# Fitting a minibinder to the Ras-associating domain of Ras and Rab interactor 2

A binder that covers a protein surface displaces water, and the polar groups it buries need new partners. This site on the Ras-associating domain of human Ras and Rab interactor 2 mixes charged side chains and exposed backbone with aromatic and aliphatic patches, so a 90-residue helical minibinder has to suit both kinds of chemistry. All structures and outcomes here are computed predictions, untested by experiment.

Target sequence: FQNYLRVAFQEVNSGCTGKTLLVRPYITTEDVCQICAEKFKVGDPEEYSLFLFVDETWQQLAEDTYPQKIKAELHSRPQPHIFHFVYKRIKN

Starting binder: RLRALLRADARAESLEERARIAEEILEALREESDDPRVRRLLEKAARSRGLFPPETVAYNVIETLGVRGLIDPEGARRAIERYAELDERQ

Each mutant is made from, and compared with, the best design so far, called the baseline. Mutated residues always belong to the binder, and the partners they touch to the target.

## Pro73→Val + Gln90→Tyr

Pro73 only grazes the target's Phe1, as Gln90 does Lys19. Computed binding is essentially unchanged. Val73 rests on Phe1 and Tyr90 on Lys39, but these contacts may be too peripheral to matter.

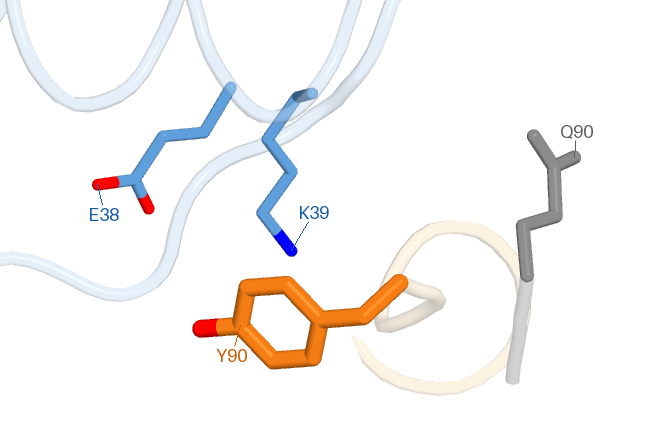
Gln90→Tyr near target Glu38 and Lys39, with the old binder overlaid on the new pose, the old side chain gray, the new one orange and target residues blue. Throughout, dashed lines are the polar contacts of just the one model drawn; the text counts only contacts that most of the models share.

## Arg40→Thr + Val67→Trp + Arg77→Val

Arg40 hydrogen-bonds to target Gln79, Val67 touches Phe1 and His75, and Arg77 leans on Phe1. The predicted effect is neutral. Trp67 additionally reaches Gln2 and Ala72, Val77 keeps Phe1, and Thr40 lets go of the target. Gains and losses may cancel.

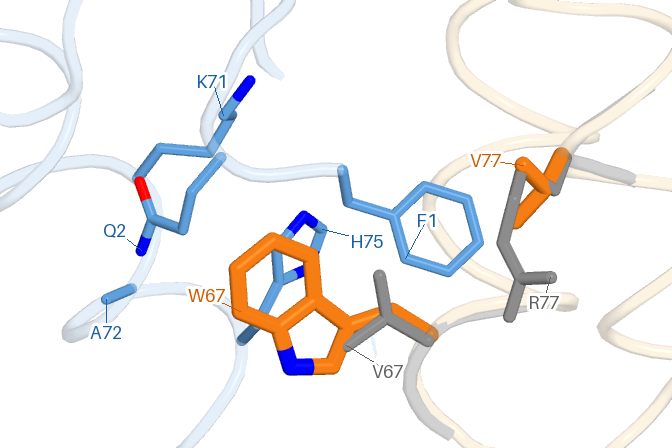
Val67→Trp + Arg77→Val with target Phe1, Gln2, Ala72 and His75.

## Thr56→Trp + Tyr83→Gln + Gln90→Trp

Thr56 hydrogen-bonds to target Arg6, while Tyr83 brushes Arg6 and Thr20, and Gln90 brushes Lys19. The modelled interaction gets weaker.

Trp56 spreads over the target's strands from Arg6 to Ala8 and at Gly18 and Lys19. Gln83 bonds to Arg6, and Trp90 finds no lasting partner. The bulky indole at 56 may displace its neighbours, since binder Phe52 loses target Ala8 and binder Tyr59 loses Thr20.

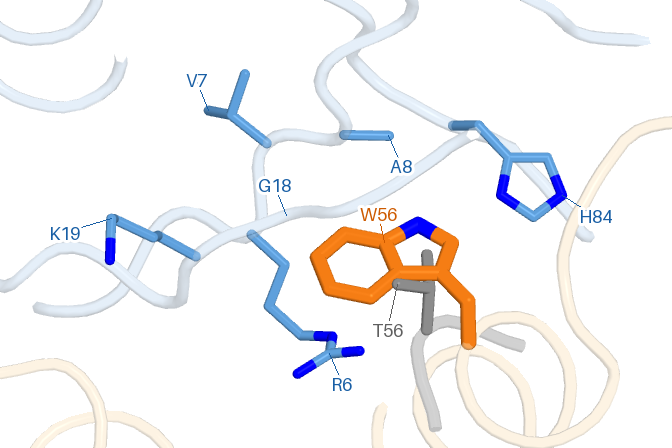
Thr56→Trp with target Arg6, Val7, Ala8, Gly18 and Lys19.

## Pro73→Phe + Glu81→Phe

In helix 5, Pro73 skims target Phe1 and Glu81 lies against Tyr4. Computed binding holds level. Phe73 meets Phe1 as binder Ala76 leaves it, and Phe81 hardly reaches Tyr4, so the rings seem to add little net packing.

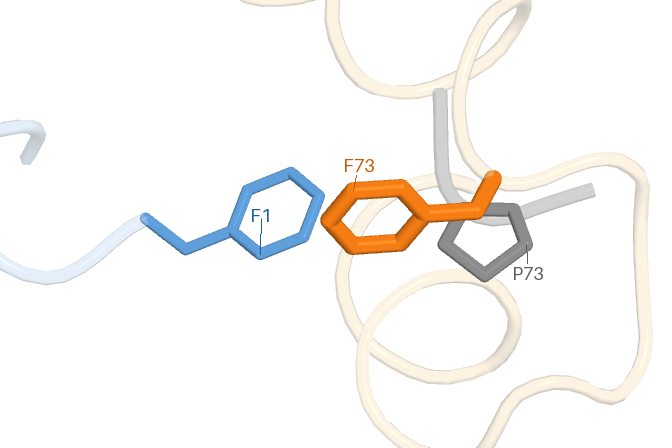
Pro73→Phe with target Phe1.

## Thr56→Asp + Tyr59→Phe + Asn60→Ser

In helix 4, Thr56 bonds to target Arg6, Tyr59 covers Arg6 and Thr20, and Asn60 bonds to His84 and the Phe83 backbone. There is no clear predicted gain or loss.

Asp56 forms a salt bridge with Arg6, perhaps offsetting the His84 bond that Ser60 gives up. Phe59 keeps the same partners, suggesting that the tyrosine hydroxyl does little.

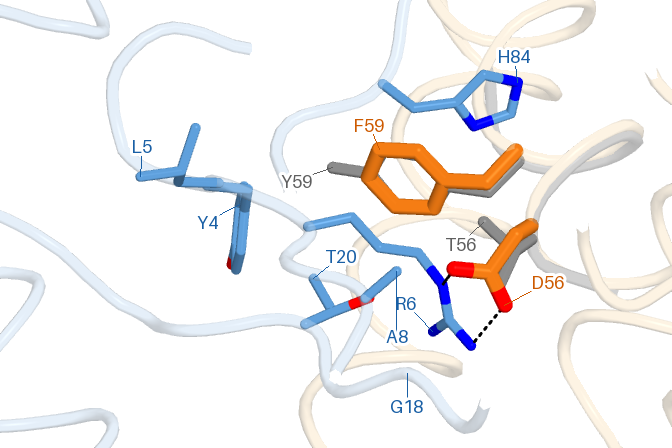
Thr56→Asp + Tyr59→Phe with target Arg6, Thr20 and His84.

## Leu51→Ile + Tyr59→His

Leu51, in helix 3, sits against target Phe53, and Tyr59 lies over Arg6 and Thr20. The result is a large predicted gain, and this mutant becomes the baseline.

Ile51 still touches Phe53. His59 keeps the packing and adds a hydrogen bond to Thr20, while the backbone of binder Asp87 gains one to Lys19. A compact ring with its own hydrogen-bonding nitrogens plausibly suits this polar strand surface, although neither mutation is tested alone.

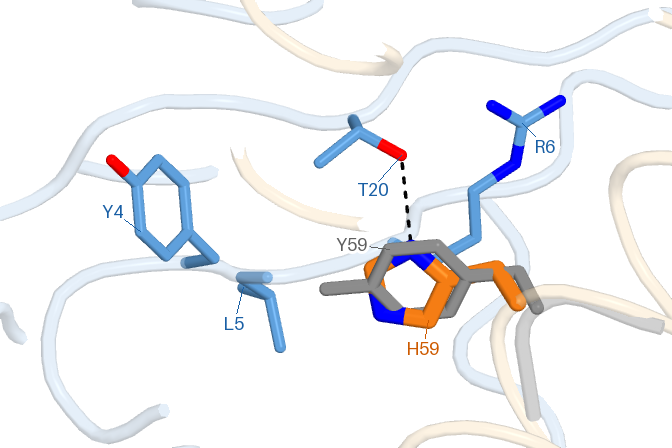
Tyr59→His with target Tyr4, Arg6 and Thr20.

## Thr56→Asn + Arg68→His

Thr56 contacts target Arg6. Arg68 lies on His75 and Pro80 and hydrogen-bonds to the backbone of Leu74, His75, Arg77 and Gln79, where a target helix runs into a loop. Computed binding goes down.

Asn56 bonds to Arg6 and the Thr17 backbone, but His68 retains only the His75 backbone bond and Pro80. Losing arginine's reach may be the cost.

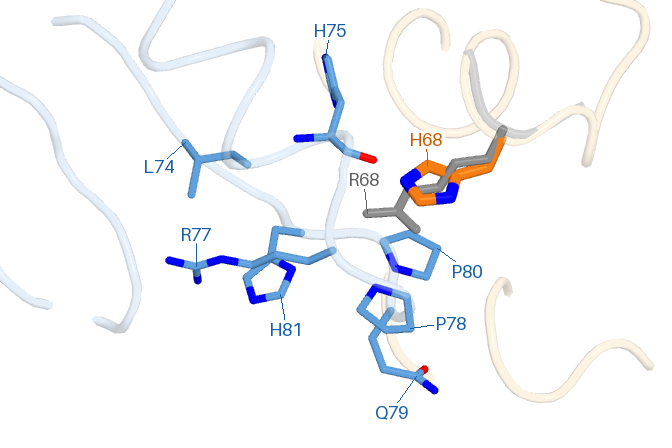
Arg68→His with target residues Leu74 through His81.

## Arg68→Ser + Ala84→Gln

Arg68 holds that same stretch of backbone, and Ala84, in helix 5, touches target Tyr4 and Thr20. The pair is predicted to destabilize the complex. Gln84 extends to Leu22, which probably cannot compensate for a serine too short to hold the target.

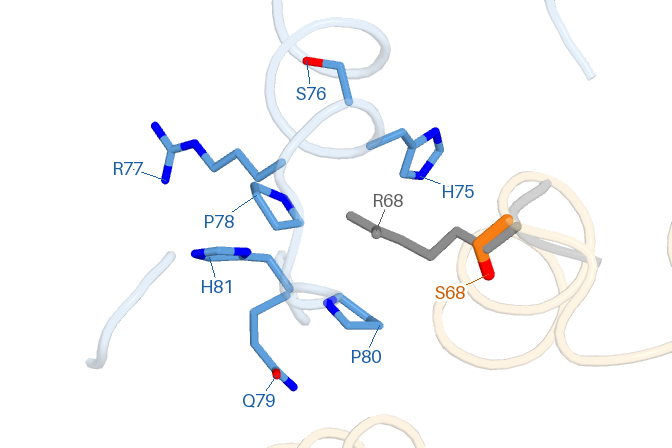
Arg68→Ser with target residues His75 through His81.

## Asn60→Gln + Arg68→His + Ala84→Tyr

Asn60 bonds to target Phe83 and His84, Arg68 to the backbone around His75, and Ala84 sits by Tyr4 and Thr20. The modelled interaction gets slightly stronger, and all three mutations carry forward.

Gln60 keeps the Phe83 backbone bond and rests against Phe83 and His84. Tyr84 extends its position's contacts to Leu21 and Leu22. His68 again makes fewer bonds than arginine, so the added packing at 60 and 84 may be paying for it.

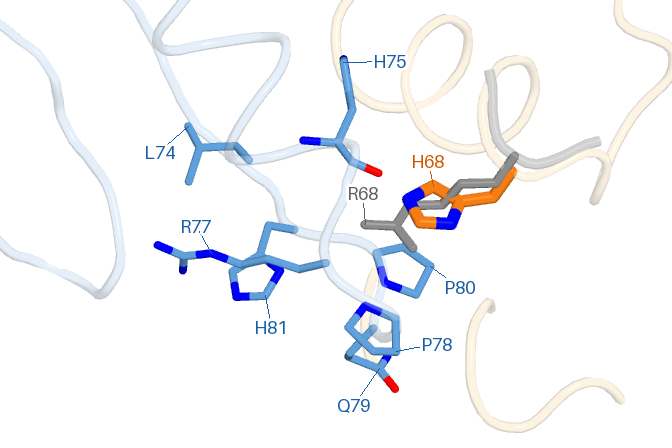
Arg68→His with target His75, Arg77, Gln79 and Pro80.

## Thr56→Asn + Pro73→Glu

Thr56 bonds to target Arg6, and Pro73 sits at the edge of Phe1. A large predicted loss follows.

Asn56 keeps the Arg6 bond and Glu73 touches Phe1, so the local contacts do not explain it. Elsewhere, binder Arg47, Ile51 and Phe52 lose target Glu56, Phe53 and Cys16 respectively, which suggests a shifted pose.

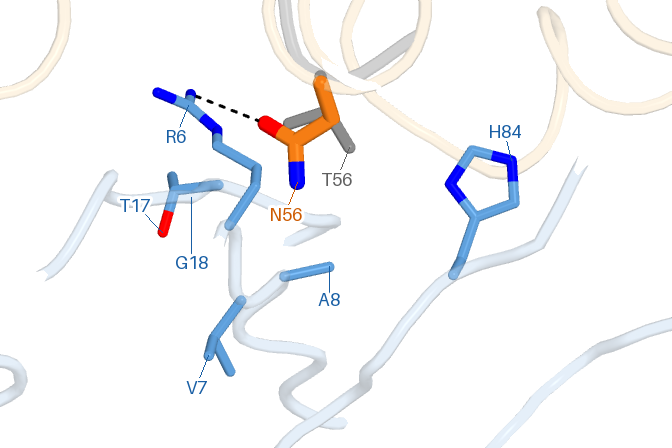
Thr56→Asn with target Arg6, Thr17 and Gly18.

## Leu41→Ser + His68→Phe

Leu41, in helix 3, covers the target loop from Pro80 to Ile82, while His68 bonds to the His75 backbone and touches Pro80. The modelled interaction stays much the same.

Ser41 keeps Ile82 and bonds to the Pro80 backbone, and Phe68 lies along His75, Arg77, Gln79 and Pro80. One position trades packing for a hydrogen bond and the other does the reverse, perhaps evenly.

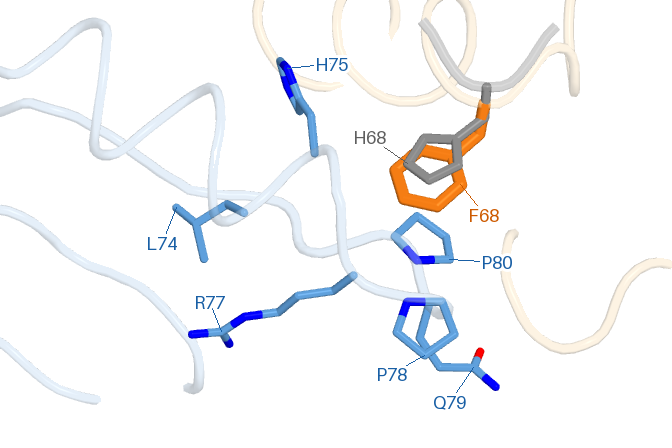
His68→Phe with target His75, Arg77, Gln79 and Pro80.

## Arg77→Val + Tyr84→Phe + Glu88→Asp

Arg77 touches target Phe1, Tyr84 spans Tyr4 and Thr20 to Leu22, and Glu88 pairs with Lys39. The predicted effect is negligible. Each replacement keeps those partners, suggesting that position 84 needs no hydroxyl and that either acid serves at 88.

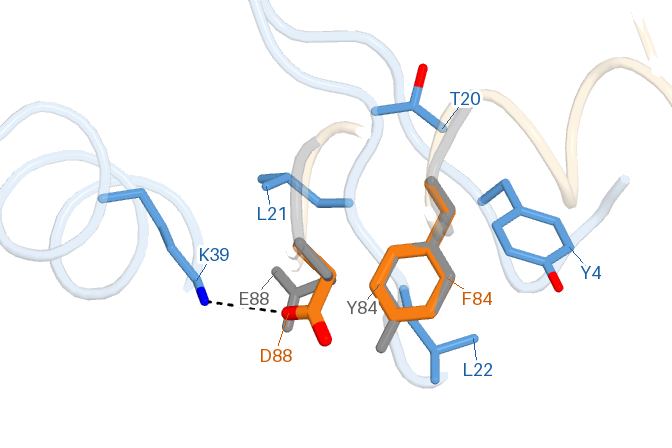
Tyr84→Phe + Glu88→Asp with target Tyr4, Thr20, Leu22 and Lys39.

## His59→Tyr + Val67→Arg + His68→Arg

His59 engages target Arg6 and Thr20, Val67 touches Phe1 and His75, and His68 holds His75 and Pro80. Computed binding drops sharply.

Arg68 again bonds along the loop backbone, but Tyr59 has no stable contact, and Arg67 leaves Phe1 and brings positive charge close to Lys71. Both repulsion and the lost Thr20 bond are likely contributors.

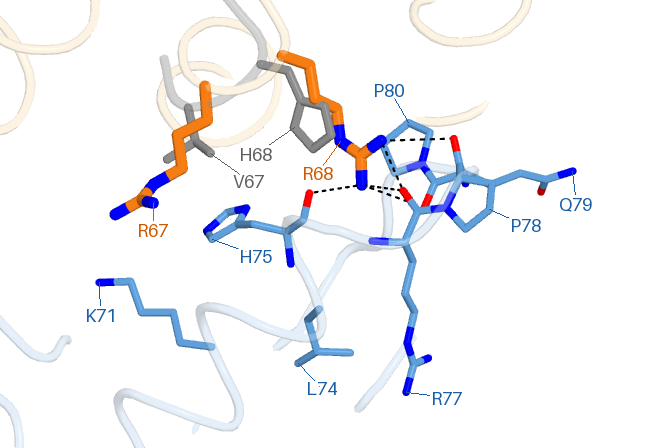
Val67→Arg + His68→Arg with target Lys71, His75 and Pro80.

## Ala28→Val + Ser48→Ala + Thr56→Asn

Ala28, in helix 2, has no regular target partner. Ser48 hydrogen-bonds to target His84, and Thr56 to Arg6. The predicted effect is strongly negative.

Val28 stays off the target, Ala48 lacks the hydroxyl for His84, and Asn56 keeps Arg6. Binder Arg47, Ile51 and Phe52 lose the same contacts as with Thr56→Asn + Pro73→Glu, so a similar shift may matter alongside the missing bond.

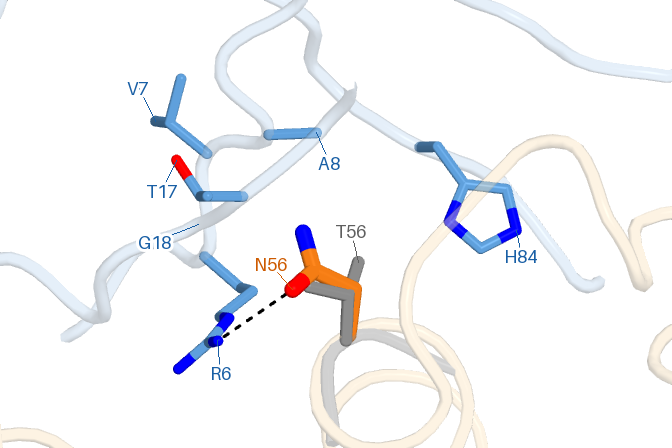
Thr56→Asn with target Arg6, Ala8 and His84.

## Ala12→Val + Thr56→Asn + Ala79→Val

Ala12, in a loop, and Ala79, in helix 5, make no lasting target contact, while Thr56 bonds to Arg6. Computed binding goes up slightly, making this the baseline.

Neither valine engages the target. Asn56 bonds to both Arg6 and the Thr17 backbone, and binder His68 gains a bond to the target's Arg77 backbone. Asn56 also appears in three weaker mutants, once with that Thr17 bond, so it cannot simply take the credit. The valines may subtly adjust the binder's fold.

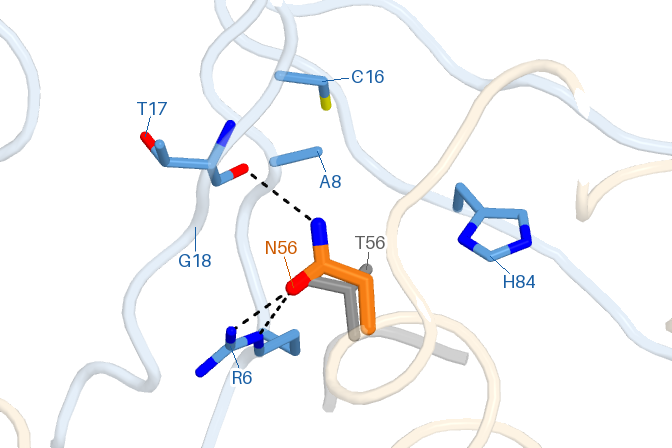
Thr56→Asn with target Arg6, Cys16 and Thr17.

## Phe52→Arg + Glu63→Gln + His68→Phe

From a binder loop, Phe52 nestles among target Ala8, Cys16, Phe53, Trp58, His84 and Val86. Glu63 pairs with Lys71 and bonds to His75, and His68 bonds to the His75 and Arg77 backbone. The modelled interaction gets far weaker.

Arg52 finds no foothold, Gln63 loses the salt bridge, and Phe68 packs without hydrogen bonds. Since Phe68 is tolerated alongside Ser41, the vacated hydrophobic patch and lost charge pair are the likelier causes.

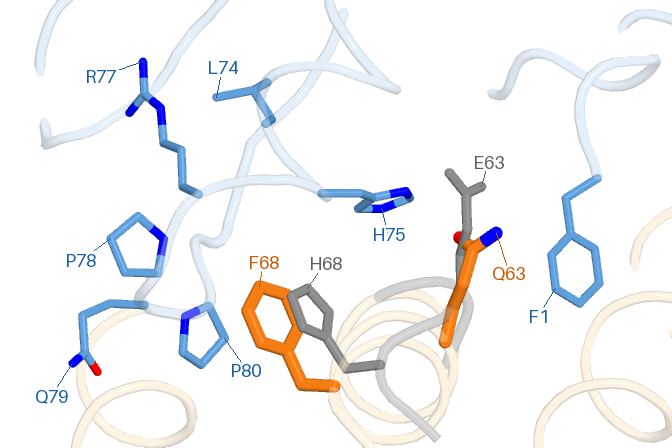
Glu63→Gln + His68→Phe with target Phe1, His75, Arg77 and Pro80.

## What the predictions favor

The best design carries Ala12→Val + Leu51→Ile + Thr56→Asn + Tyr59→His + Asn60→Gln + Arg68→His + Ala79→Val + Ala84→Tyr. It shows a large predicted gain over the start, and its interface is modelled with confidence.

Final binder: RLRALLRADARVESLEERARIAEEILEALREESDDPRVRRLLEKAARSRGIFPPENVAHQVIETLGVHGLIDPEGARRVIERYYELDERQ

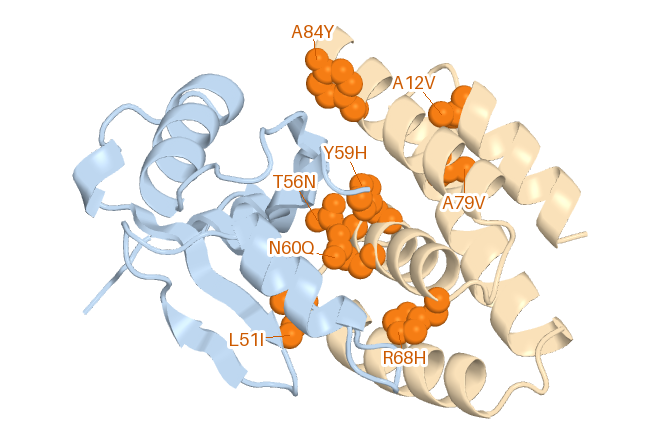
The whole final complex, with the target pale blue, the binder pale orange and side chains that differ from the start as orange spheres.

The predictions favor hydrophobic side chains on the target's nonpolar patches: binder Phe52 in the cluster around Trp58, Ile51 against Phe53, and an aromatic ring at 84 over Tyr4 and Leu22. Histidine at 59, bonded to target Thr20, shares the largest gain with Ile51.

Around these, the models favor acids at binder positions 63, 87 and 88, facing target Lys71, Arg6 and Lys39, and hydrogen-bonding groups at 48 and 60 for His84 and the Phe83 backbone. Position 68 appears to need enough size to reach the target loop, while 56 suits a small polar residue, with asparagine depending heavily on context.

The changes to avoid, each seen only in combination, are great bulk at 56, serine at 68, a missing hydroxyl at 48, a neutralized 63, and positive charge at 52 or 67.